How does a small protein grip a surface where an exposed strand edge, which needs hydrogen-bond partners, runs beside greasy side chains and scattered charges? That is the problem posed by this site on a RelE/ParE family toxin from a type II toxin-antitoxin system. All structures and binding outcomes described here are computed predictions, and none comes from an assay.

Target sequence: MQQRDWLPISILFSDEFRKCLKHLVKKNSKIKADVQPIIDELQTGHFTGDRIPDVGHQVYKVRIKNSSSEKGKRSGYRLIYYVKDFQTVILLTLYSKSDQPDISTAQIKQIIRENEG

Starting minibinder, 74 residues: MSEEIKEILKALRSILKELEEMKNSGSKGGVMFAIRDKDGKLIVSIDNWELDLDKAIKKVKKYIKEFEEKLKNQ

This is the structural model for those sequences.
């Protein structure tokens, strides 16, 4: 349906995401450019990545390549985002795979709770 | 024609609600979005990775007023 593809979608950033981005930009000056293709895809309504179950919300994890890293170290990023409704996506956190293991459902719930007050 | 304006207003009001909730909770997040018509033409744009919430709210309110005026002039 062409009308569904037209529907506007907002991308919002949580405070946690903004803090993480500021930290990571010091290590990878291209981080915004690495994230941008995912943002573009989300704005078309295509919710890419793996659904994270048992959070009580529509939450996804997507892998983002690190264009400024040496290849062969698997040093990419993971973006966690939350689809609040059909028109609103909230970027929850962004982290390097080398800095931490997989994020827990408890951590995700806390970030959502802090973003909503 | 007026249906498109109403859908744009609905999207803008939803964004405003989200931004005001973030501000009321003390959050310092941001917003990035674009509203395009069905031909892909850019109609509304907020594309600031480091957007101040107060500035974002003001800009969204300006767009809402603009489209409300367009709806009145039908």
């Amino acid at each position: 349906m062409q009308q569904r593809d037209w529907l506007p979608i907002s991308i919002l950033f949580s405070d946690e995401f903004r803090k993480c981005l500021k930290h990571l930009v010091k290590k990878n000056s291209k981080i915004k450019a690495d994230v941008q293709p995912i943002i573009d895809e989300l704005q078309t309504g295509h919710f890419t990545g793996d659904r994270i179950p048992d959070v009580g919300h529509q939450v996804y994890k997507v892998r983002i390549k690190n264009s400024s890293s040496e290849k062969g170290k698997r040093s990419g990023y993971r973006l966690i985002y939350y689809v609040k409704d059909f028109q609103t996506v909230i970027l929850l956190t962004l982290y390097s795979k080398s800095d931490q293991p997989d994020i827990s459902t408890a951590q995700i719930k806390q970030i959502i709770r802090e973003n909503e007050g | 024609m007026s249906e498109e304006i109403k859908e744009i207003l609905k999207a803008l009001r939803s964004i405003l609600k989200e931004l005001e909730e973030m501000k009321n909770s003390g959050s310092k997040g941001g917003v990035m979005f674009a509203i395009r018509d069905k031909d892909g033409k850019l109609i509304v744009s907020i594309d600031n990775w480091e957007l101040d919430l107060d500035k974002a709210i003001k800009k969204v309110k300006k767009y809402i007023k603009e489209f409300e005026e367009k709806l009145k002039n039908q």

At the start, binder Gly30 and Met32 pair backbone to backbone with target Phe13 and Ile11. The binder's first helix lies along target Trp6, Pro8, Ser10 and Leu12, while its loop residue Trp49 rests among target Phe13, Phe17, Leu21, Lys32, Val35 and Ile39. All mutations are in the binder, and each variant is built on and compared with the best design so far, called the template.

Q: What does Ile15Ser + Gly30Trp do?

A: Predicted binding is about the same, so the template stays. In the first helix, Ser15 trades packing against target Ser10 for a hydrogen bond to it. In the loop, Trp30 lies against target Phe13, Arg18 and Lys22 but gives up glycine's backbone bond to that phenylalanine. Gains and losses may cancel.

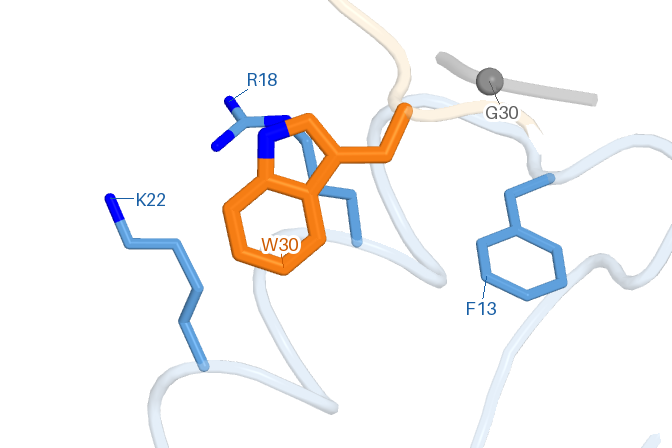
Gly30Trp, with the old residue gray, the new side chain orange, and target Phe13, Arg18 and Lys22 blue. Only one of the repeated predictions is pictured each time, with dashes for its possible hydrogen bonds; the text follows the consensus of the predictions, so the two can differ.

Q: How does Ser14Tyr + Met32Ser fare?

A: It is predicted to strengthen binding and becomes the template. Ser14, in the first helix, only grazed target Thr88, whereas the longer tyrosine hydrogen-bonds to target Asp85 and Thr88 and leans on target Gln87. On the first strand, Ser32 keeps the backbone pairing, loses target Ile39 and hydrogen-bonds to target Gln43. The preceding loop also gains hydrogen bonds to target Asp15. Either mutation could be responsible.

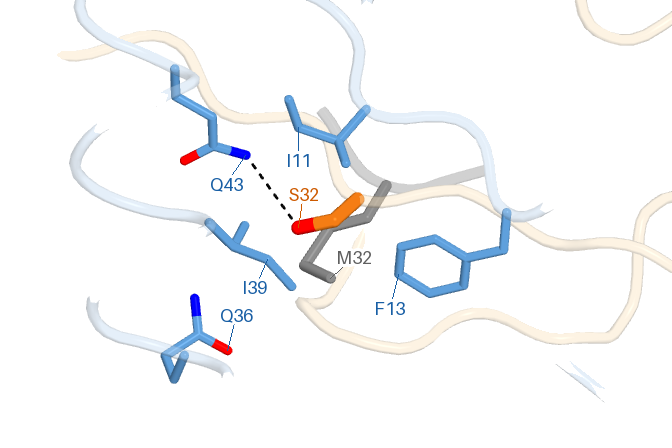
Met32Ser beside target Ile11, Phe13, Ile39 and Gln43.

Q: What follows from Val31Met?

A: The mutation is predicted to weaken binding and is dropped. Both side chains at this strand position touch target Leu12. Elsewhere, binder Tyr14 loses its bond to target Thr88, while binder Leu51 reaches target Leu21. Methionine's extra length and flexibility may be a cost, since it finds no new partner.

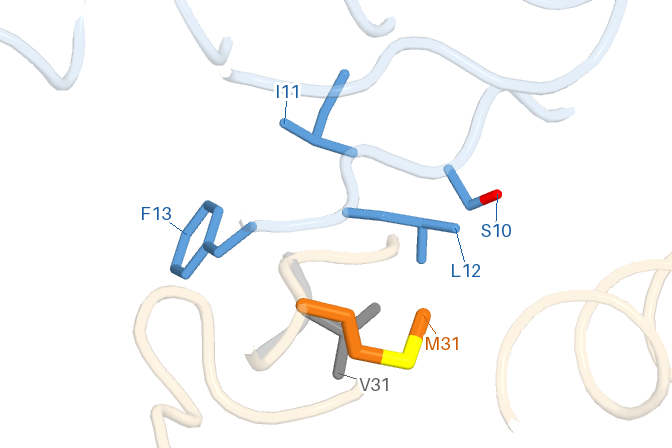
Val31Met beside target Ser10, Ile11, Leu12 and Phe13.

Q: And Val31Ser + Leu51Phe?

A: This pair is predicted to stabilize the complex, and both mutations are kept. Ser31 largely withdraws from target Leu12. In the loop, Phe51 meets target Phe13 and Arg18 as leucine did, but a flat ring may suit their aromatic and guanidinium groups better. Binder Tyr14 moves from target Gln87 and Thr88 onto target Leu7 and Pro8, and binder Ile15 also meets that proline. The credit cannot be divided.

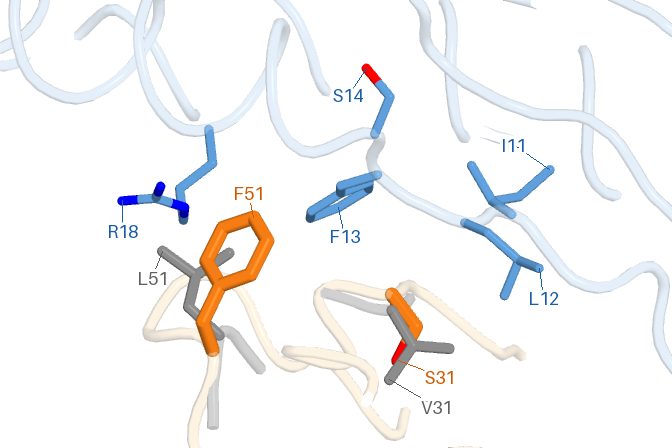
Leu51Phe and Val31Ser with target Leu12, Phe13 and Arg18.

Q: What happens with Phe51Lys?

A: It is predicted to weaken binding sharply and is discarded. The ring that lay against target Phe13 and Arg18 gives way to a positive side chain, which the arginine may repel. The binder cannot be placed reliably, so its new contacts are unknown.

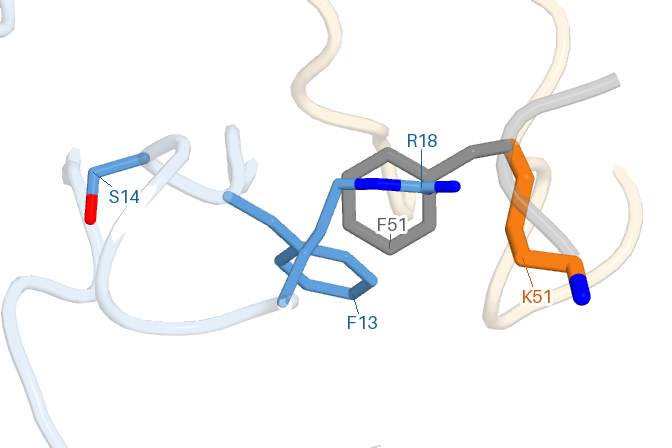
Phe51Lys with target Phe13, Ser14 and Arg18.

Q: What is the effect of Glu7Tyr?

A: Binding is predicted to strengthen, and Tyr7 joins the template. The glutamate, early in the first helix, rested against target Trp6. Tyrosine hydrogen-bonds to that residue's backbone and lies against target Arg4, while binder Lys10 gains contact with target Leu7. A ring tipped with a hydroxyl seems suited to a spot offering both a long side chain and free backbone.

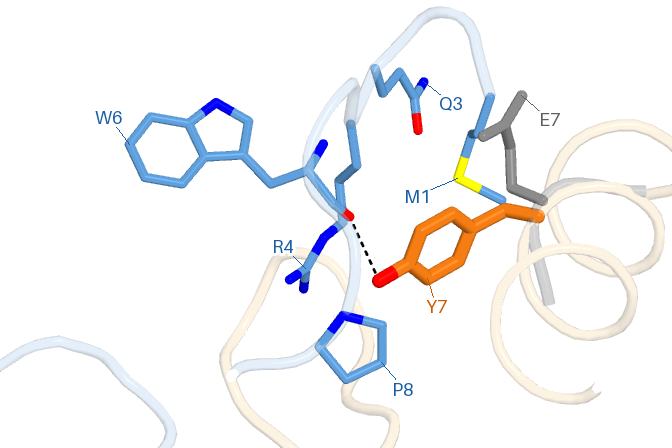
Glu7Tyr near target Arg4, Trp6 and Pro8.

Q: How does Tyr7Trp + Gly30Leu compare?

A: The pair is predicted to destabilize the complex greatly, and the template stands. No trustworthy bound arrangement emerges. Tryptophan lacks the hydroxyl with which tyrosine can bond to the target backbone, and leucine may disturb the loop's pairing with target Phe13, but both explanations are conjecture.

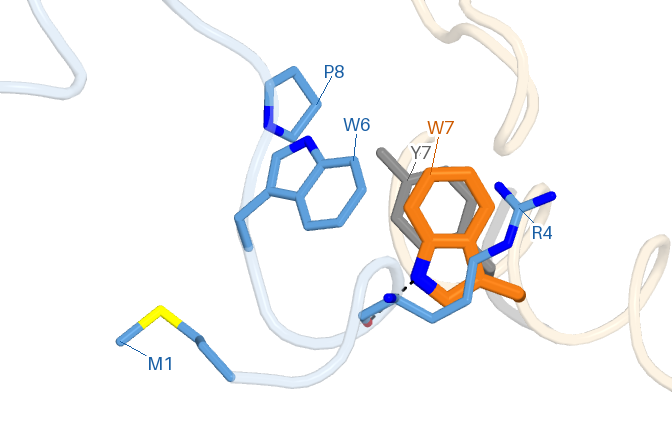
Tyr7Trp near target Arg4, Trp6 and Pro8.

Q: What comes of Ser27Lys + Val60Ala?

A: The variant is predicted to strengthen binding and takes over as the template. Position 27 is in a loop and position 60 in the second helix, and neither holds a lasting contact with the target before or after. The contacts do not explain this gain.

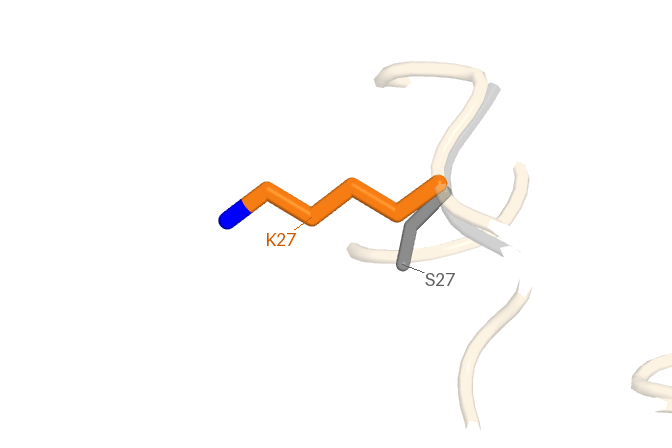
Ser27Lys, with no target residue close enough to draw.

Q: What about Ser31Ile + Phe51Asp?

A: Binding is predicted to weaken greatly, so neither is kept. Ile31 regains contact with target Leu12, and Asp51 forms a salt bridge with target Arg18 but no longer covers target Phe13. The binder shifts, its Tyr14 losing target Pro8 and Ser10 and its Arg36 losing a salt bridge to target Asp40. Charge pairing seems a poor substitute for the ring, though Ile31 may share the blame.

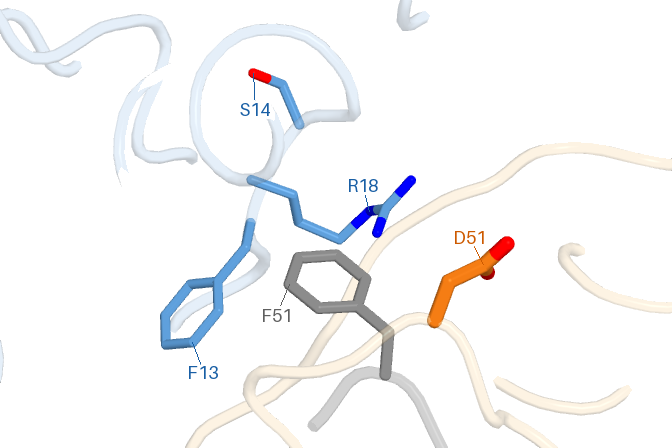
Phe51Asp with target Phe13, Ser14 and Arg18.

Q: What does Tyr7Phe + Tyr14Thr do?

A: It is predicted to destabilize the complex and is set aside. Phe7 still lies against target Arg4 but has no hydroxyl for the backbone of target Trp6. The shorter Thr14 keeps target Leu7 and loses target Pro8 and Ser10, although binder Glu18 now bonds to that serine. Losing either tyrosine could account for the result.

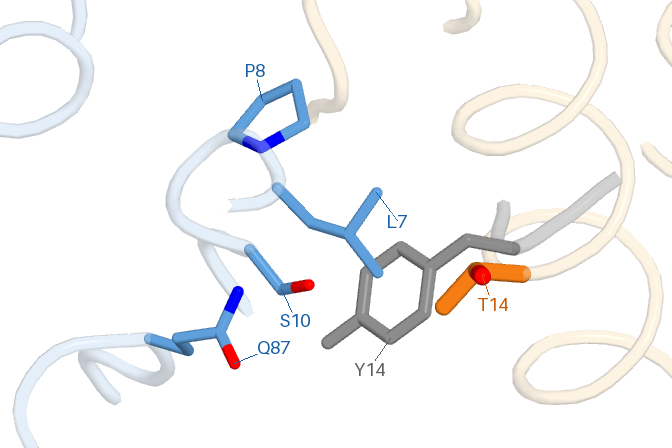
Tyr14Thr near target Leu7, Pro8, Ser10 and Gln87.

Q: How does Asp39Asn fare?

A: Predicted binding is essentially unchanged, and the template keeps Asp39. Neither side chain at this loop position makes a persistent contact with the target, which may be why removing the charge matters so little.

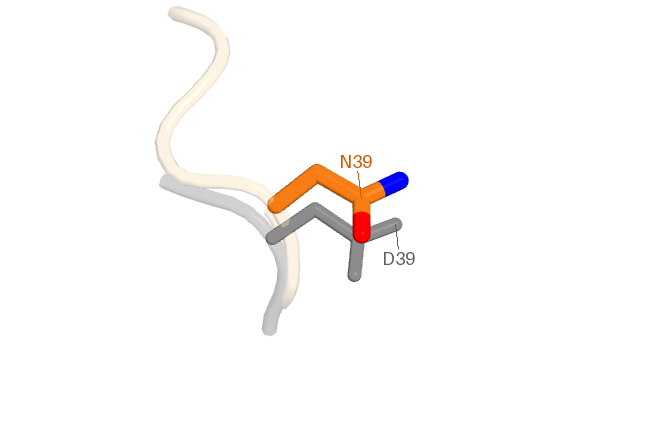
Asp39Asn, with no target residue near enough to show.

Q: What happens with Phe33Tyr + Phe51Trp?

A: These mutations are predicted to weaken binding and are not retained. Tyr33, on the first strand, sits against target Ser10 just as phenylalanine did. Trp51, however, loses the steady hold on target Phe13 and Arg18, and binder Trp49 and Met22 lose target Phe17 and Leu12, respectively. The indole may be too bulky here, though its effect is not isolated.

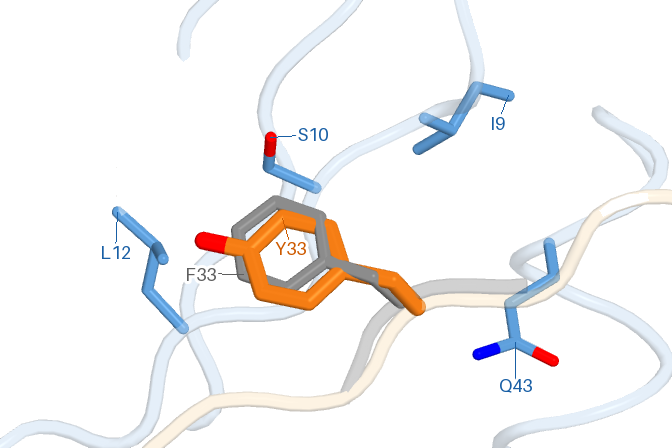
Phe33Tyr beside target Ile9, Ser10, Leu12 and Gln43.

Q: And Ser32Val + Ser45Ala?

A: The template stays, as this variant is predicted to destabilize the complex. Val32 preserves the strand pairing and adds contact with target Ile39, but can bond to target Gln43 only through its backbone. Binder Trp49 loses target Phe17. Position 45, on the second strand, has no lasting target contact either way, so the missing hydroxyl at 32 is a plausible but unproven cause.

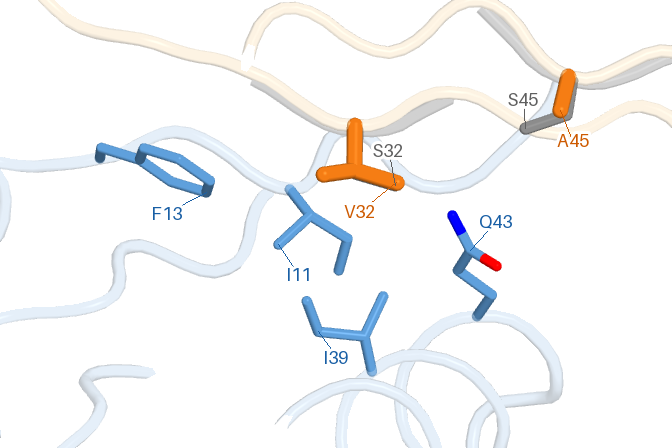
Ser32Val and Ser45Ala with target Ile11, Phe13, Ile39 and Gln43.

Q: What is the effect of Glu4Asp + Phe33Leu?

A: It is predicted to weaken binding severely and is rejected. Helix position 4 has no steady target partner in either form. Leu33 only brushes the surface around target Ser10, where the ring had rested, and binder Tyr14 leaves target Leu7, Pro8 and Ser10 for target Asp85 and Thr88. This suggests that binder Phe33 helps seat the helix, although Asp4 may contribute to the loss.

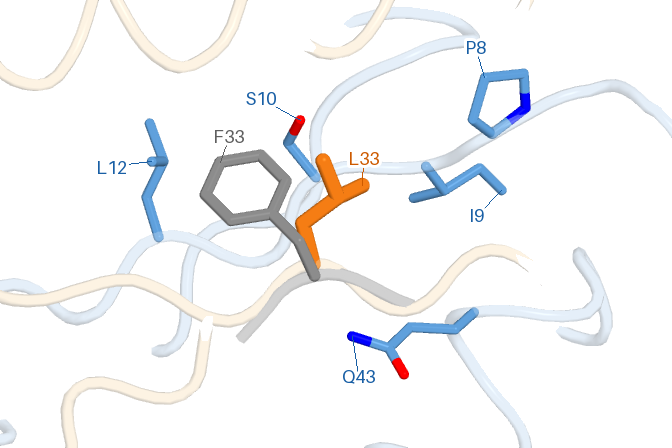
Phe33Leu near target Pro8, Ile9, Ser10 and Gln43.

Q: What follows from Ile15Lys?

A: Lysine here is predicted to destabilize the complex, so isoleucine stays. Lys15 exchanges packing against target Pro8 for a hydrogen bond to target Ser10, and binder Tyr14 loses both of those partners. Binder Tyr7 picks up the proline, but the new contacts apparently do not repay displacing the old ones and bringing a charge into the interface.

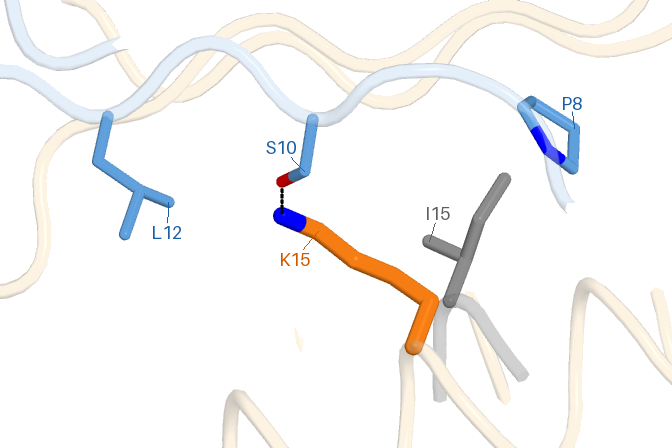
Ile15Lys near target Pro8, Ser10 and Leu12.

Q: How does Glu18Tyr + Arg36Tyr compare?

A: A large weakening of binding is predicted, and the template is unchanged. Helix residue Glu18 only skimmed target Ser10, whereas Tyr18 settles on target Leu12, which binder Met22 vacates. On the first strand, Tyr36 keeps target Thr44 but forfeits arginine's salt bridge to target Asp40 and hydrogen bond to target Gln43. Those polar losses are a likely cause, though the mutations are not tested apart.

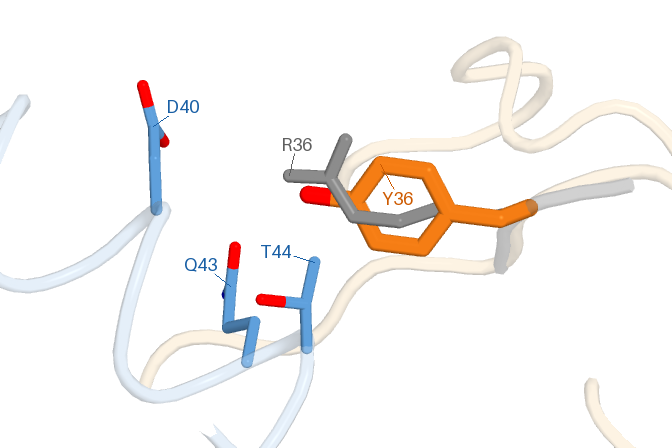
Arg36Tyr with target Asp40, Gln43 and Thr44.

Q: What comes of Ser31Ala + Ser32Met?

A: The pair is predicted to destabilize the complex greatly and is dropped. Ala31, like serine, hardly engages the target. Met32 adds packing against target Ile11 and Ile39, but both it and binder Arg36 now lack a hydrogen bond to target Gln43, and binder Tyr14 loses target Pro8. As with valine, extra nonpolar contact may not make up for serine's hydroxyl, though Ala31 could also matter.

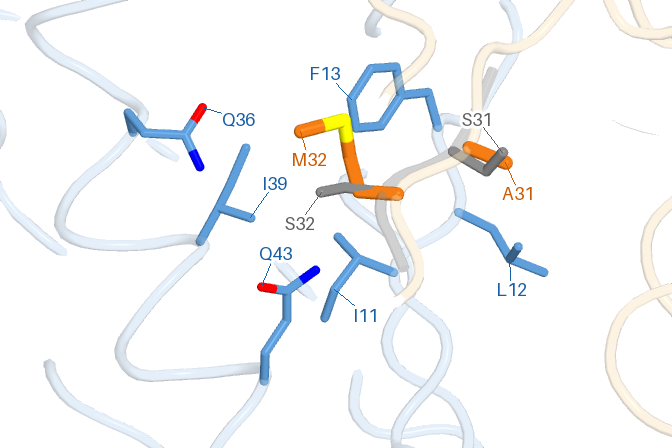
Ser32Met and Ser31Ala with target Ile11, Leu12, Phe13, Ile39 and Gln43.

The best design overall is the template reached with Ser27Lys + Val60Ala. It carries Glu7Tyr + Ser14Tyr + Ser27Lys + Val31Ser + Met32Ser + Leu51Phe + Val60Ala, has a confidently modelled interface, and is predicted to bind far more strongly than the start.

Final sequence: MSEEIKYILKALRYILKELEEMKNSGKKGGSSFAIRDKDGKLIVSIDNWEFDLDKAIKKAKKYIKEFEEKLKNQ

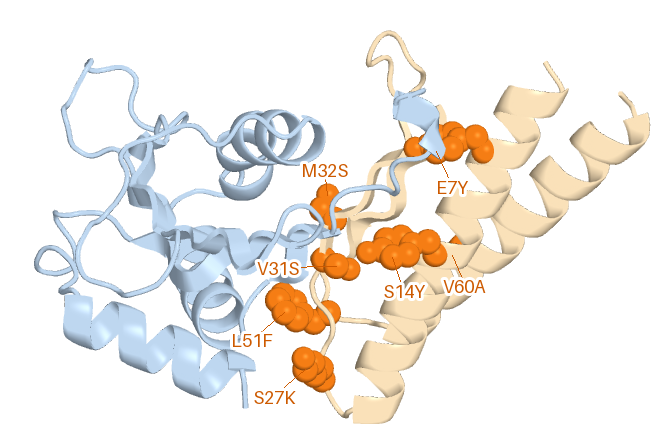
The whole final complex, with the target pale blue, the binder pale orange, and side chains that differ from the start as orange spheres.

For this target, the predictions favor a binder that pairs its backbone with target Ile11 and Phe13, through Ser32 and Gly30, and covers the neighboring hydrophobic patch with rings. Binder Trp49, never mutated, spans that patch, and binder Phe51 meets target Phe13 and Arg18. Along the binder's strand, they favor Phe33 against target Ser10, a small hydroxyl side chain at 32 for target Gln43, and Arg36 for target Asp40 and Gln43. Along its helix, they favor tyrosines at 7 and 14, which both pack and hydrogen-bond, and nonpolar Ile15 against target Pro8.

They disfavor lysine at binder positions 15 and 51 and methionine at 31, each tested alone. Less certainly, because the evidence comes from paired mutations, they also argue against aspartate or tryptophan at 51, nonpolar side chains at 32, and giving up the ring at 33 or the positive charge at 36.